Mutating a minibinder against a peptide ABC transporter ATPase

The target is a peptide ABC transporter ATPase from Actinomycetes, possibly a single domain of it.

Target sequence: MIEINDLKKSFGVRILWQGLSHKFLPGTMTALTGASGSGKSTLLNCLGTLDKPSSGQILVEDVDLLKLSTRKQRLYRKNTVGYLFQDYALIPDRTVKFNLQLAVEKHKWPEIPQVLHAVGLESFEEKPVFELSGGEQQRTALARVLLKNPRIILADEPTGALDLTNSELVIEALRALADKGATVVVATHSPLFRESADTIIKL

Starting binder sequence: DDDDDDDEEEEIKKEALKLAHKYKKKVHKYREEIRIFKEKGDKDEVQKVKKKKKYAKNILMFLLMKLDIDIDEFLQ

All structures and binding outcomes here are computed predictions, and none comes from an experiment.

The first variant puts alanine in place of Asp5 and aspartate in place of Glu8, in the binder's first helix. Predicted affinity is essentially unchanged. Asp5 makes a salt bridge and a backbone hydrogen bond to the target's Lys106, while alanine only rests against it. Asp8 keeps its contact with the target's Trp109 and forms its own bridge to Lys106, which may offset the loss. The starting design remains the parent.

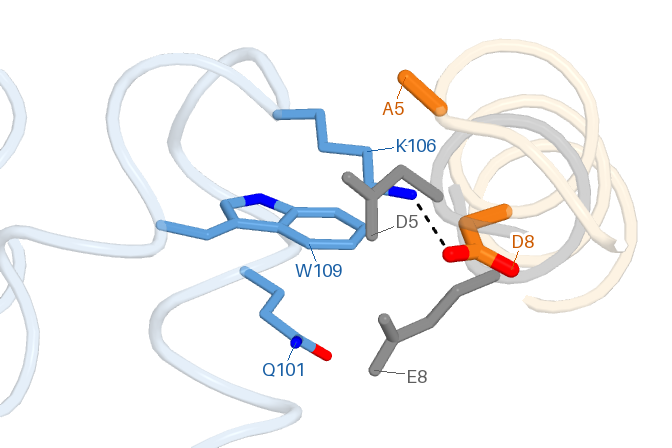
Ala5 and Asp8 near the target's Gln101, Lys106 and Trp109, with old side chains gray, new ones orange and target residues blue. These views use one predicted model apiece and draw its polar contacts as dashes; only those that persist from model to model count as bonds in the text.

With aspartate in place of Leu19, further along that helix, predicted affinity increases. Leucine lies against the target's Ile91 and Phe98. Aspartate gives up those contacts for a salt bridge to the target's Arg94, which also gains a backbone hydrogen bond with the binder's Glu15. An arginine can engage two carboxylates, and this pairing appears to be worth more than the lost hydrophobic contact. This variant becomes the parent.

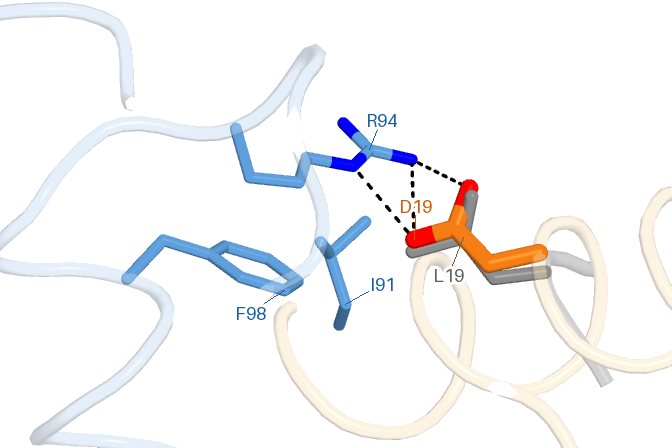
Aspartate in place of Leu19, with the target's Ile91, Arg94 and Phe98.

Histidine in place of Lys22, also in the first helix, leaves predicted affinity about level. Lysine pairs with the target's Asp93, whereas histidine finds no lasting partner. The bridge seems to contribute little, perhaps because water competes for these charges. The parent is kept.

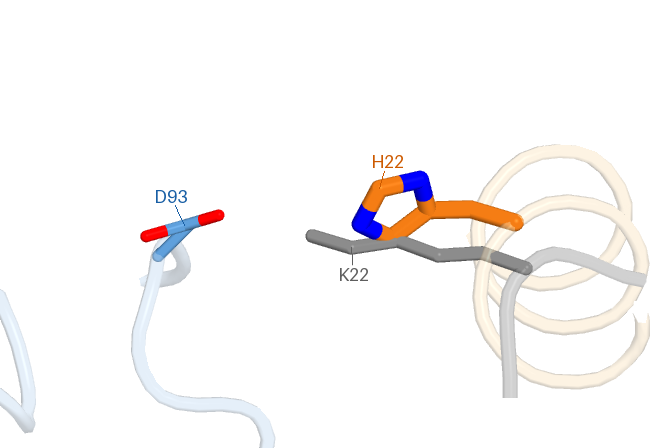
Histidine in place of Lys22, with the target's Asp93.

Predicted affinity decreases with leucine in place of Lys22 and threonine in place of Ile59, in the second helix. Leu22 loses the bridge to the target's Asp93. Ile59 sits against the target's Ala89, but the smaller, more polar threonine only grazes that loop, and the binder's Met61 and Met65 each lose a hydrophobic contact. Since losing the bridge was tolerated before, position 59 is the likelier cause, though it is not tested alone. Both mutations are dropped.

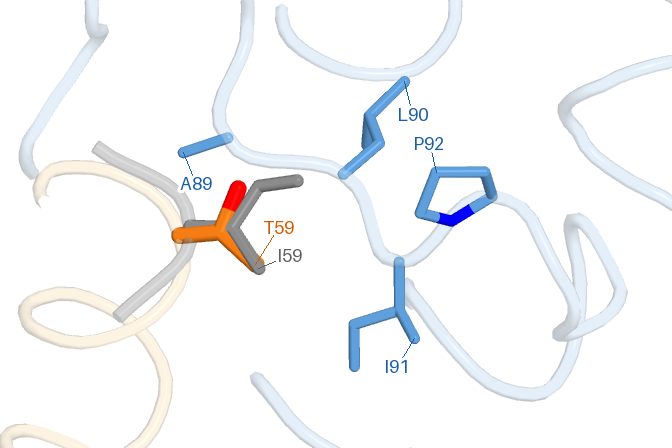
Threonine in place of Ile59, with the target's Ala89, Leu90, Ile91 and Pro92.

Next come tyrosine in place of Glu15 and glutamine in place of Asp19, and predicted affinity decreases sharply. Tyrosine lies against the target's Ile91, Arg94 and Phe98, while glutamine makes no steady contact. Both salt bridges to Arg94 disappear, along with the backbone hydrogen bond. Leaving this arginine without an acidic partner plausibly explains the large drop, and the parent stands.

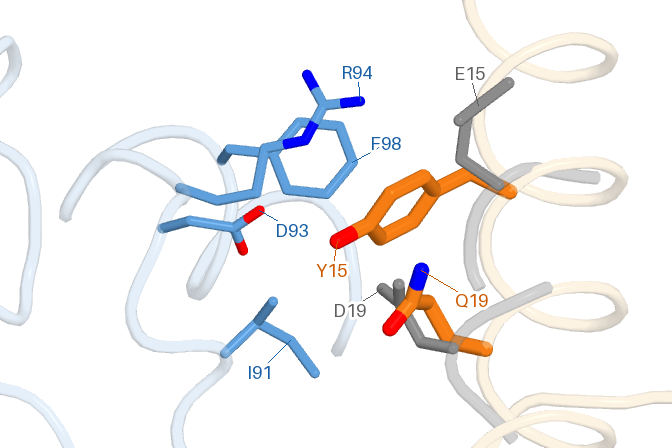
Tyr15 and Gln19, with the target's Ile91, Asp93, Arg94 and Phe98.

Tryptophan in place of Glu15, together with tyrosine in place of Phe62 in the second helix, has little effect on predicted affinity. Tryptophan retains contact with the target's Arg94 and Phe98 but cannot form a salt bridge. Tyr62 stays against the target's Phe85 and Arg144 while losing Ala89, Leu102 and Ala103. The binder still has Asp19 here, so one acid beside Arg94 may be enough. Neither mutation is carried forward.

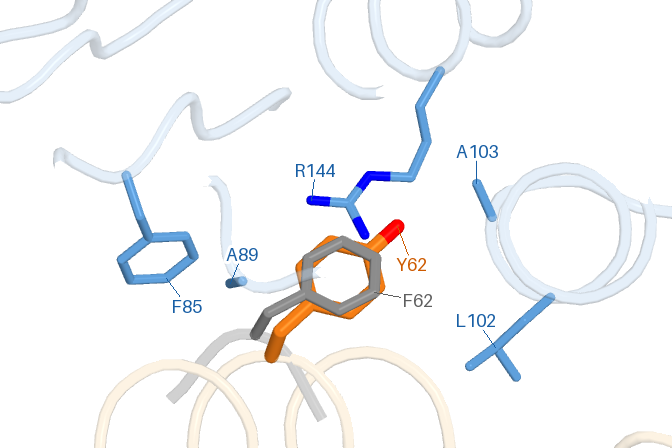
Tyrosine in place of Phe62, with the target's Phe85, Ala89, Leu102, Ala103 and Arg144.

A variant with lysine in place of Glu9 and methionine in place of Leu64 roughly matches the parent in predicted affinity and is set aside. Glu9 touches the target's Lys106 and Trp109. Lysine keeps the tryptophan contact and hydrogen-bonds to the target backbone at Gln101, Leu102 and Val104. Leu64 only brushes the target's Arg77, and methionine has no regular contact. The contacts do not explain why the new hydrogen bonds bring no gain.

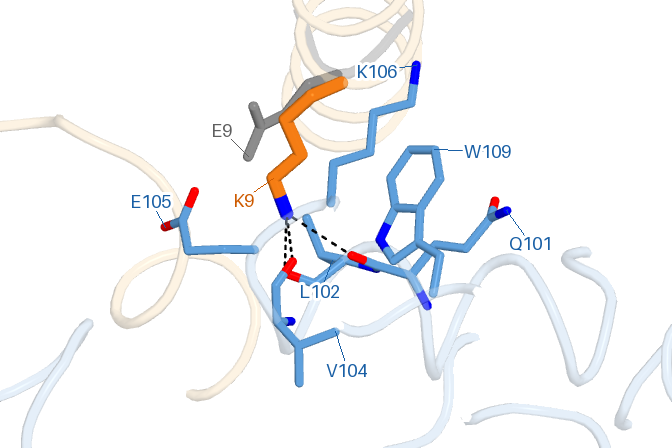
Lysine in place of Glu9, with the target's Gln101, Leu102, Val104, Glu105, Lys106 and Trp109.

With tyrosine in place of Lys22, predicted affinity holds steady. The bridge to the target's Asp93 goes, and the ring settles on nothing in exchange. As with histidine, the bridge looks dispensable. The parent keeps its lysine.

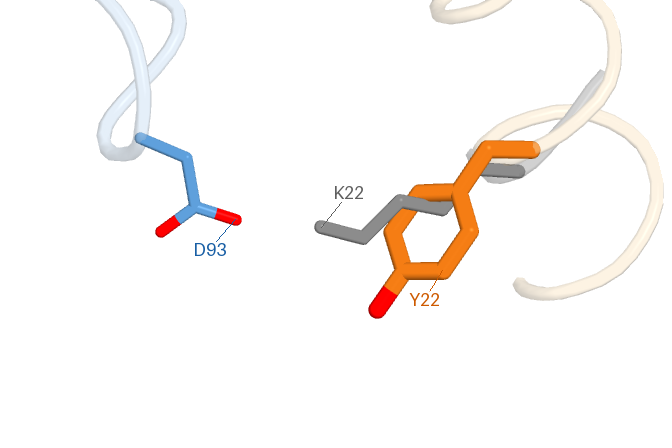
Tyrosine in place of Lys22, with the target's Asp93.

Glutamine in place of Lys22 and histidine in place of Phe62 together decrease predicted affinity. Gln22 loses the bridge to the target's Asp93. His62 still touches the target's Phe85, Ala89 and Arg144, and hydrogen-bonds to the arginine, but no longer reaches Leu102 or Ala103. Tyrosine lost those two contacts as well without a net penalty, so histidine's smaller, more polar ring is a better guess at the cause. The pair is discarded.

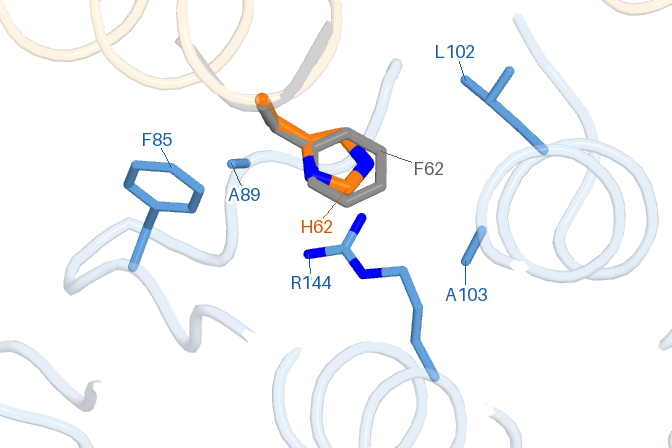
Histidine in place of Phe62, with the target's Phe85, Ala89, Leu102, Ala103 and Arg144.

Predicted affinity barely moves with alanine in place of both Glu8 and Glu9. Both alanines still touch the target's Trp109. Position 9 loses contact with the target's Lys106, which picks up a salt bridge from the binder's Asp6. This acidic stretch seems able to supply substitute partners. The parent stays.

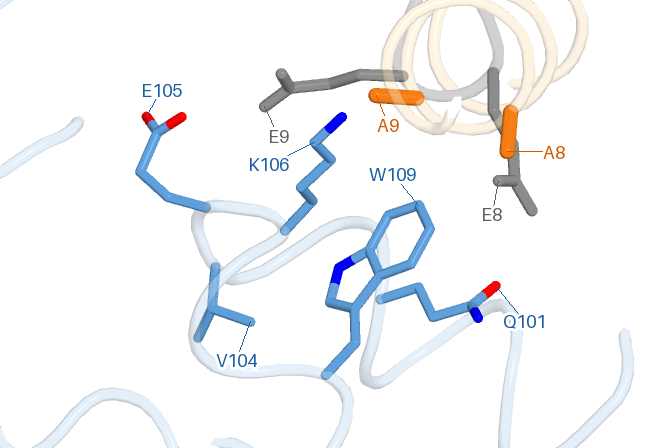
Ala8 and Ala9, with the target's Gln101, Val104, Glu105, Lys106 and Trp109.

Asparagine in place of Lys54, in the second helix, makes no appreciable difference to predicted affinity. In the parent, lysine only skims the target's Gln86 and Asp87, and asparagine skims just Asp87. There is apparently little to lose here, and the mutation is not kept.

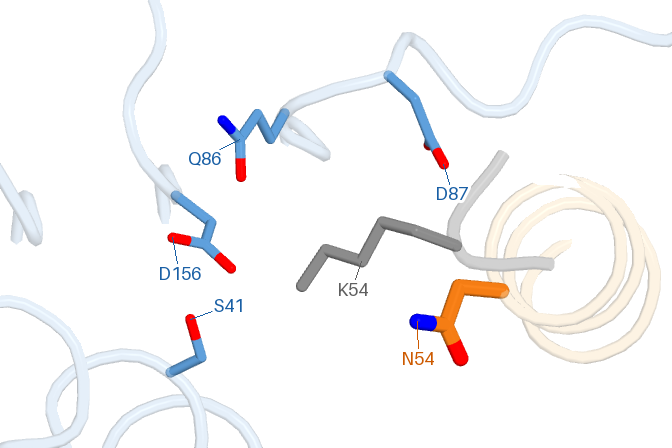
Asparagine in place of Lys54, with the target's Ser41, Gln86, Asp87 and Asp156.

With leucine in place of Ile12 and glutamate in place of Met61, predicted affinity increases. Leu12 keeps isoleucine's contacts with the target's Phe98, Leu102 and Trp109 and adds Gln101. Glu61 retains methionine's contact with the target's Leu50, loses Phe85 and forms a salt bridge with Arg77. Nearby, the binder's Tyr55 gains a hydrogen bond to the target's Leu90 backbone, and the binder's Leu63 meets the target's Leu102 as Ala16 and Phe62 of the binder leave it. Better fit, the new charge pair or both could be responsible. This variant is the new parent.

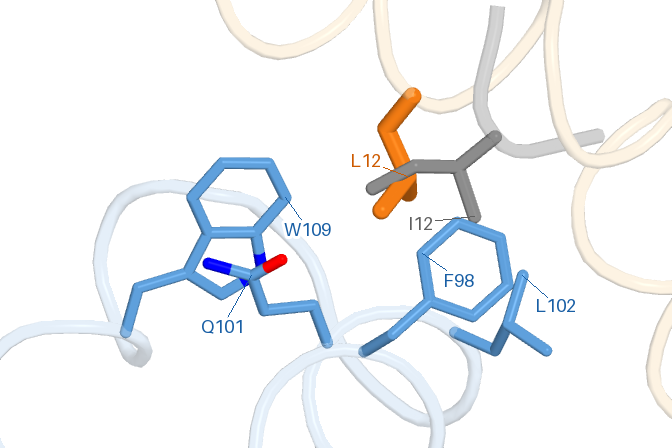
Leucine in place of Ile12, with the target's Phe98, Gln101, Leu102 and Trp109.

Tryptophan in place of Glu15, now with aspartate in place of Phe62, decreases predicted affinity. Trp15 again touches the target's Arg94 and Phe98 without the salt bridge. Asp62 pairs with the target's Arg144 but abandons Phe85 and Ala89, and the binder's Asn58 loses its hydrogen bond to the target's Asp87. Trp15 was tolerated in the earlier parent alongside Tyr62, so the missing ring is the probable cause. The parent is retained.

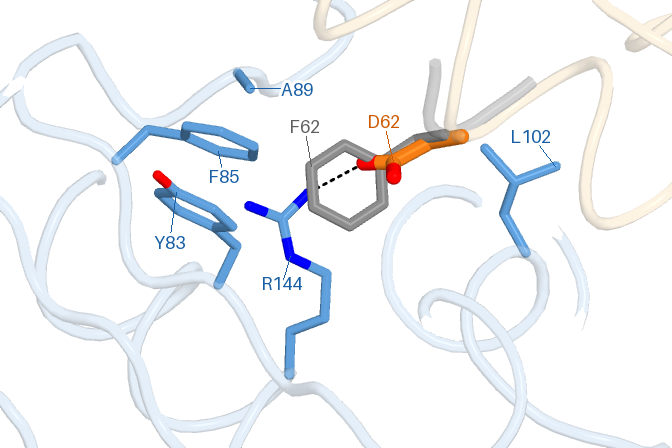
Aspartate in place of Phe62, with the target's Tyr83, Phe85, Ala89, Leu102 and Arg144.

Arginine in place of Lys22 gives much the same predicted affinity. It preserves the bridge to the target's Asp93 but brings positive charge close to the target's Arg94. Neither seems to matter much, and lysine stays.

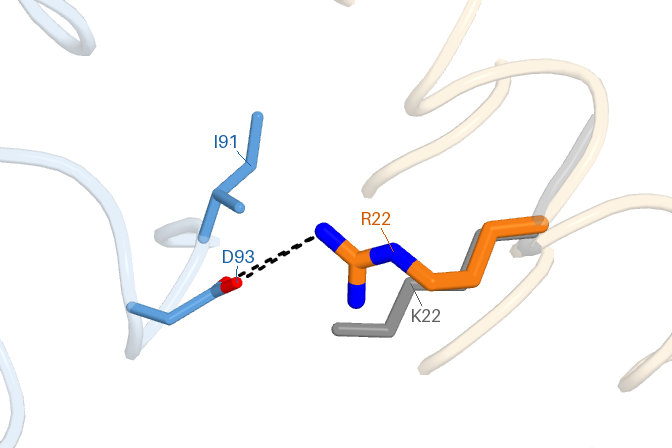
Arginine in place of Lys22, with the target's Ile91 and Asp93.

Phenylalanine in place of Tyr55 leaves predicted affinity about where it was. Removing the hydroxyl costs the hydrogen bond to the target's Leu90 backbone, while the ring stays on Asp87 and adds Ala89 and Pro92. These effects may cancel, and the mutation is not adopted.

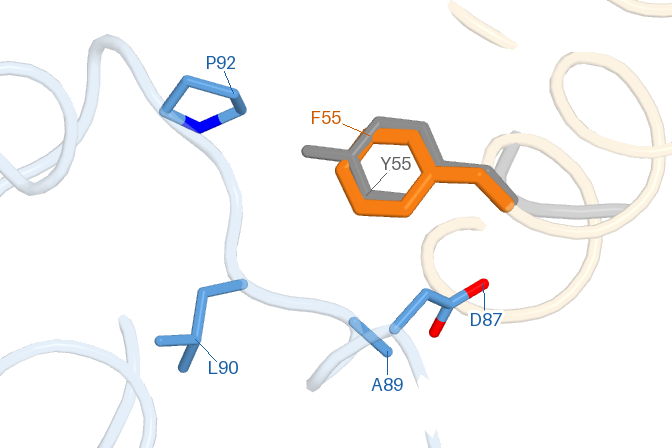
Phenylalanine in place of Tyr55, with the target's Asp87, Ala89, Leu90 and Pro92.

The best design overall carries leucine in place of Ile12, aspartate in place of Leu19 and glutamate in place of Met61. Its predicted affinity is far higher than that of the starting design, and its interface is modelled with confidence.

Final binder sequence: DDDDDDDEEEELKKEALKDAHKYKKKVHKYREEIRIFKEKGDKDEVQKVKKKKKYAKNILEFLLMKLDIDIDEFLQ

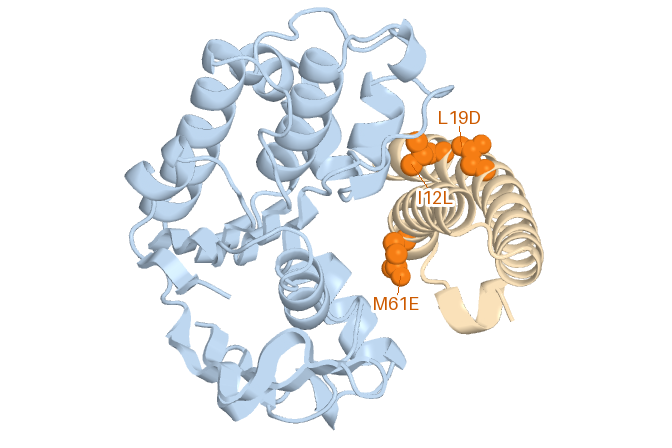
The final complex, with the target pale blue, the binder pale orange and the mutated side chains as orange spheres.

For this target, the predictions favor a hydrophobic center flanked by acids that meet its arginines. The binder's first helix does best with an acid at 19 facing the target's Arg94, supported by Glu15. Leucine at 12, against the target's Phe98, Leu102 and Trp109, and glutamate at 61, facing its Arg77, are favored as a pair. The second helix appears to need a nonpolar side chain such as isoleucine at 59, on the target's Ala89 to Ile91 loop, and phenylalanine or tyrosine at 62, against its Phe85 and Arg144. Binder positions 5, 8, 9, 22, 54 and 64 tolerate change, and 55 accepts phenylalanine as well as tyrosine. The predictions argue against removing both acids beside the target's Arg94 and, less directly, against small polar residues at 59 or 62, even when they add a hydrogen bond or salt bridge.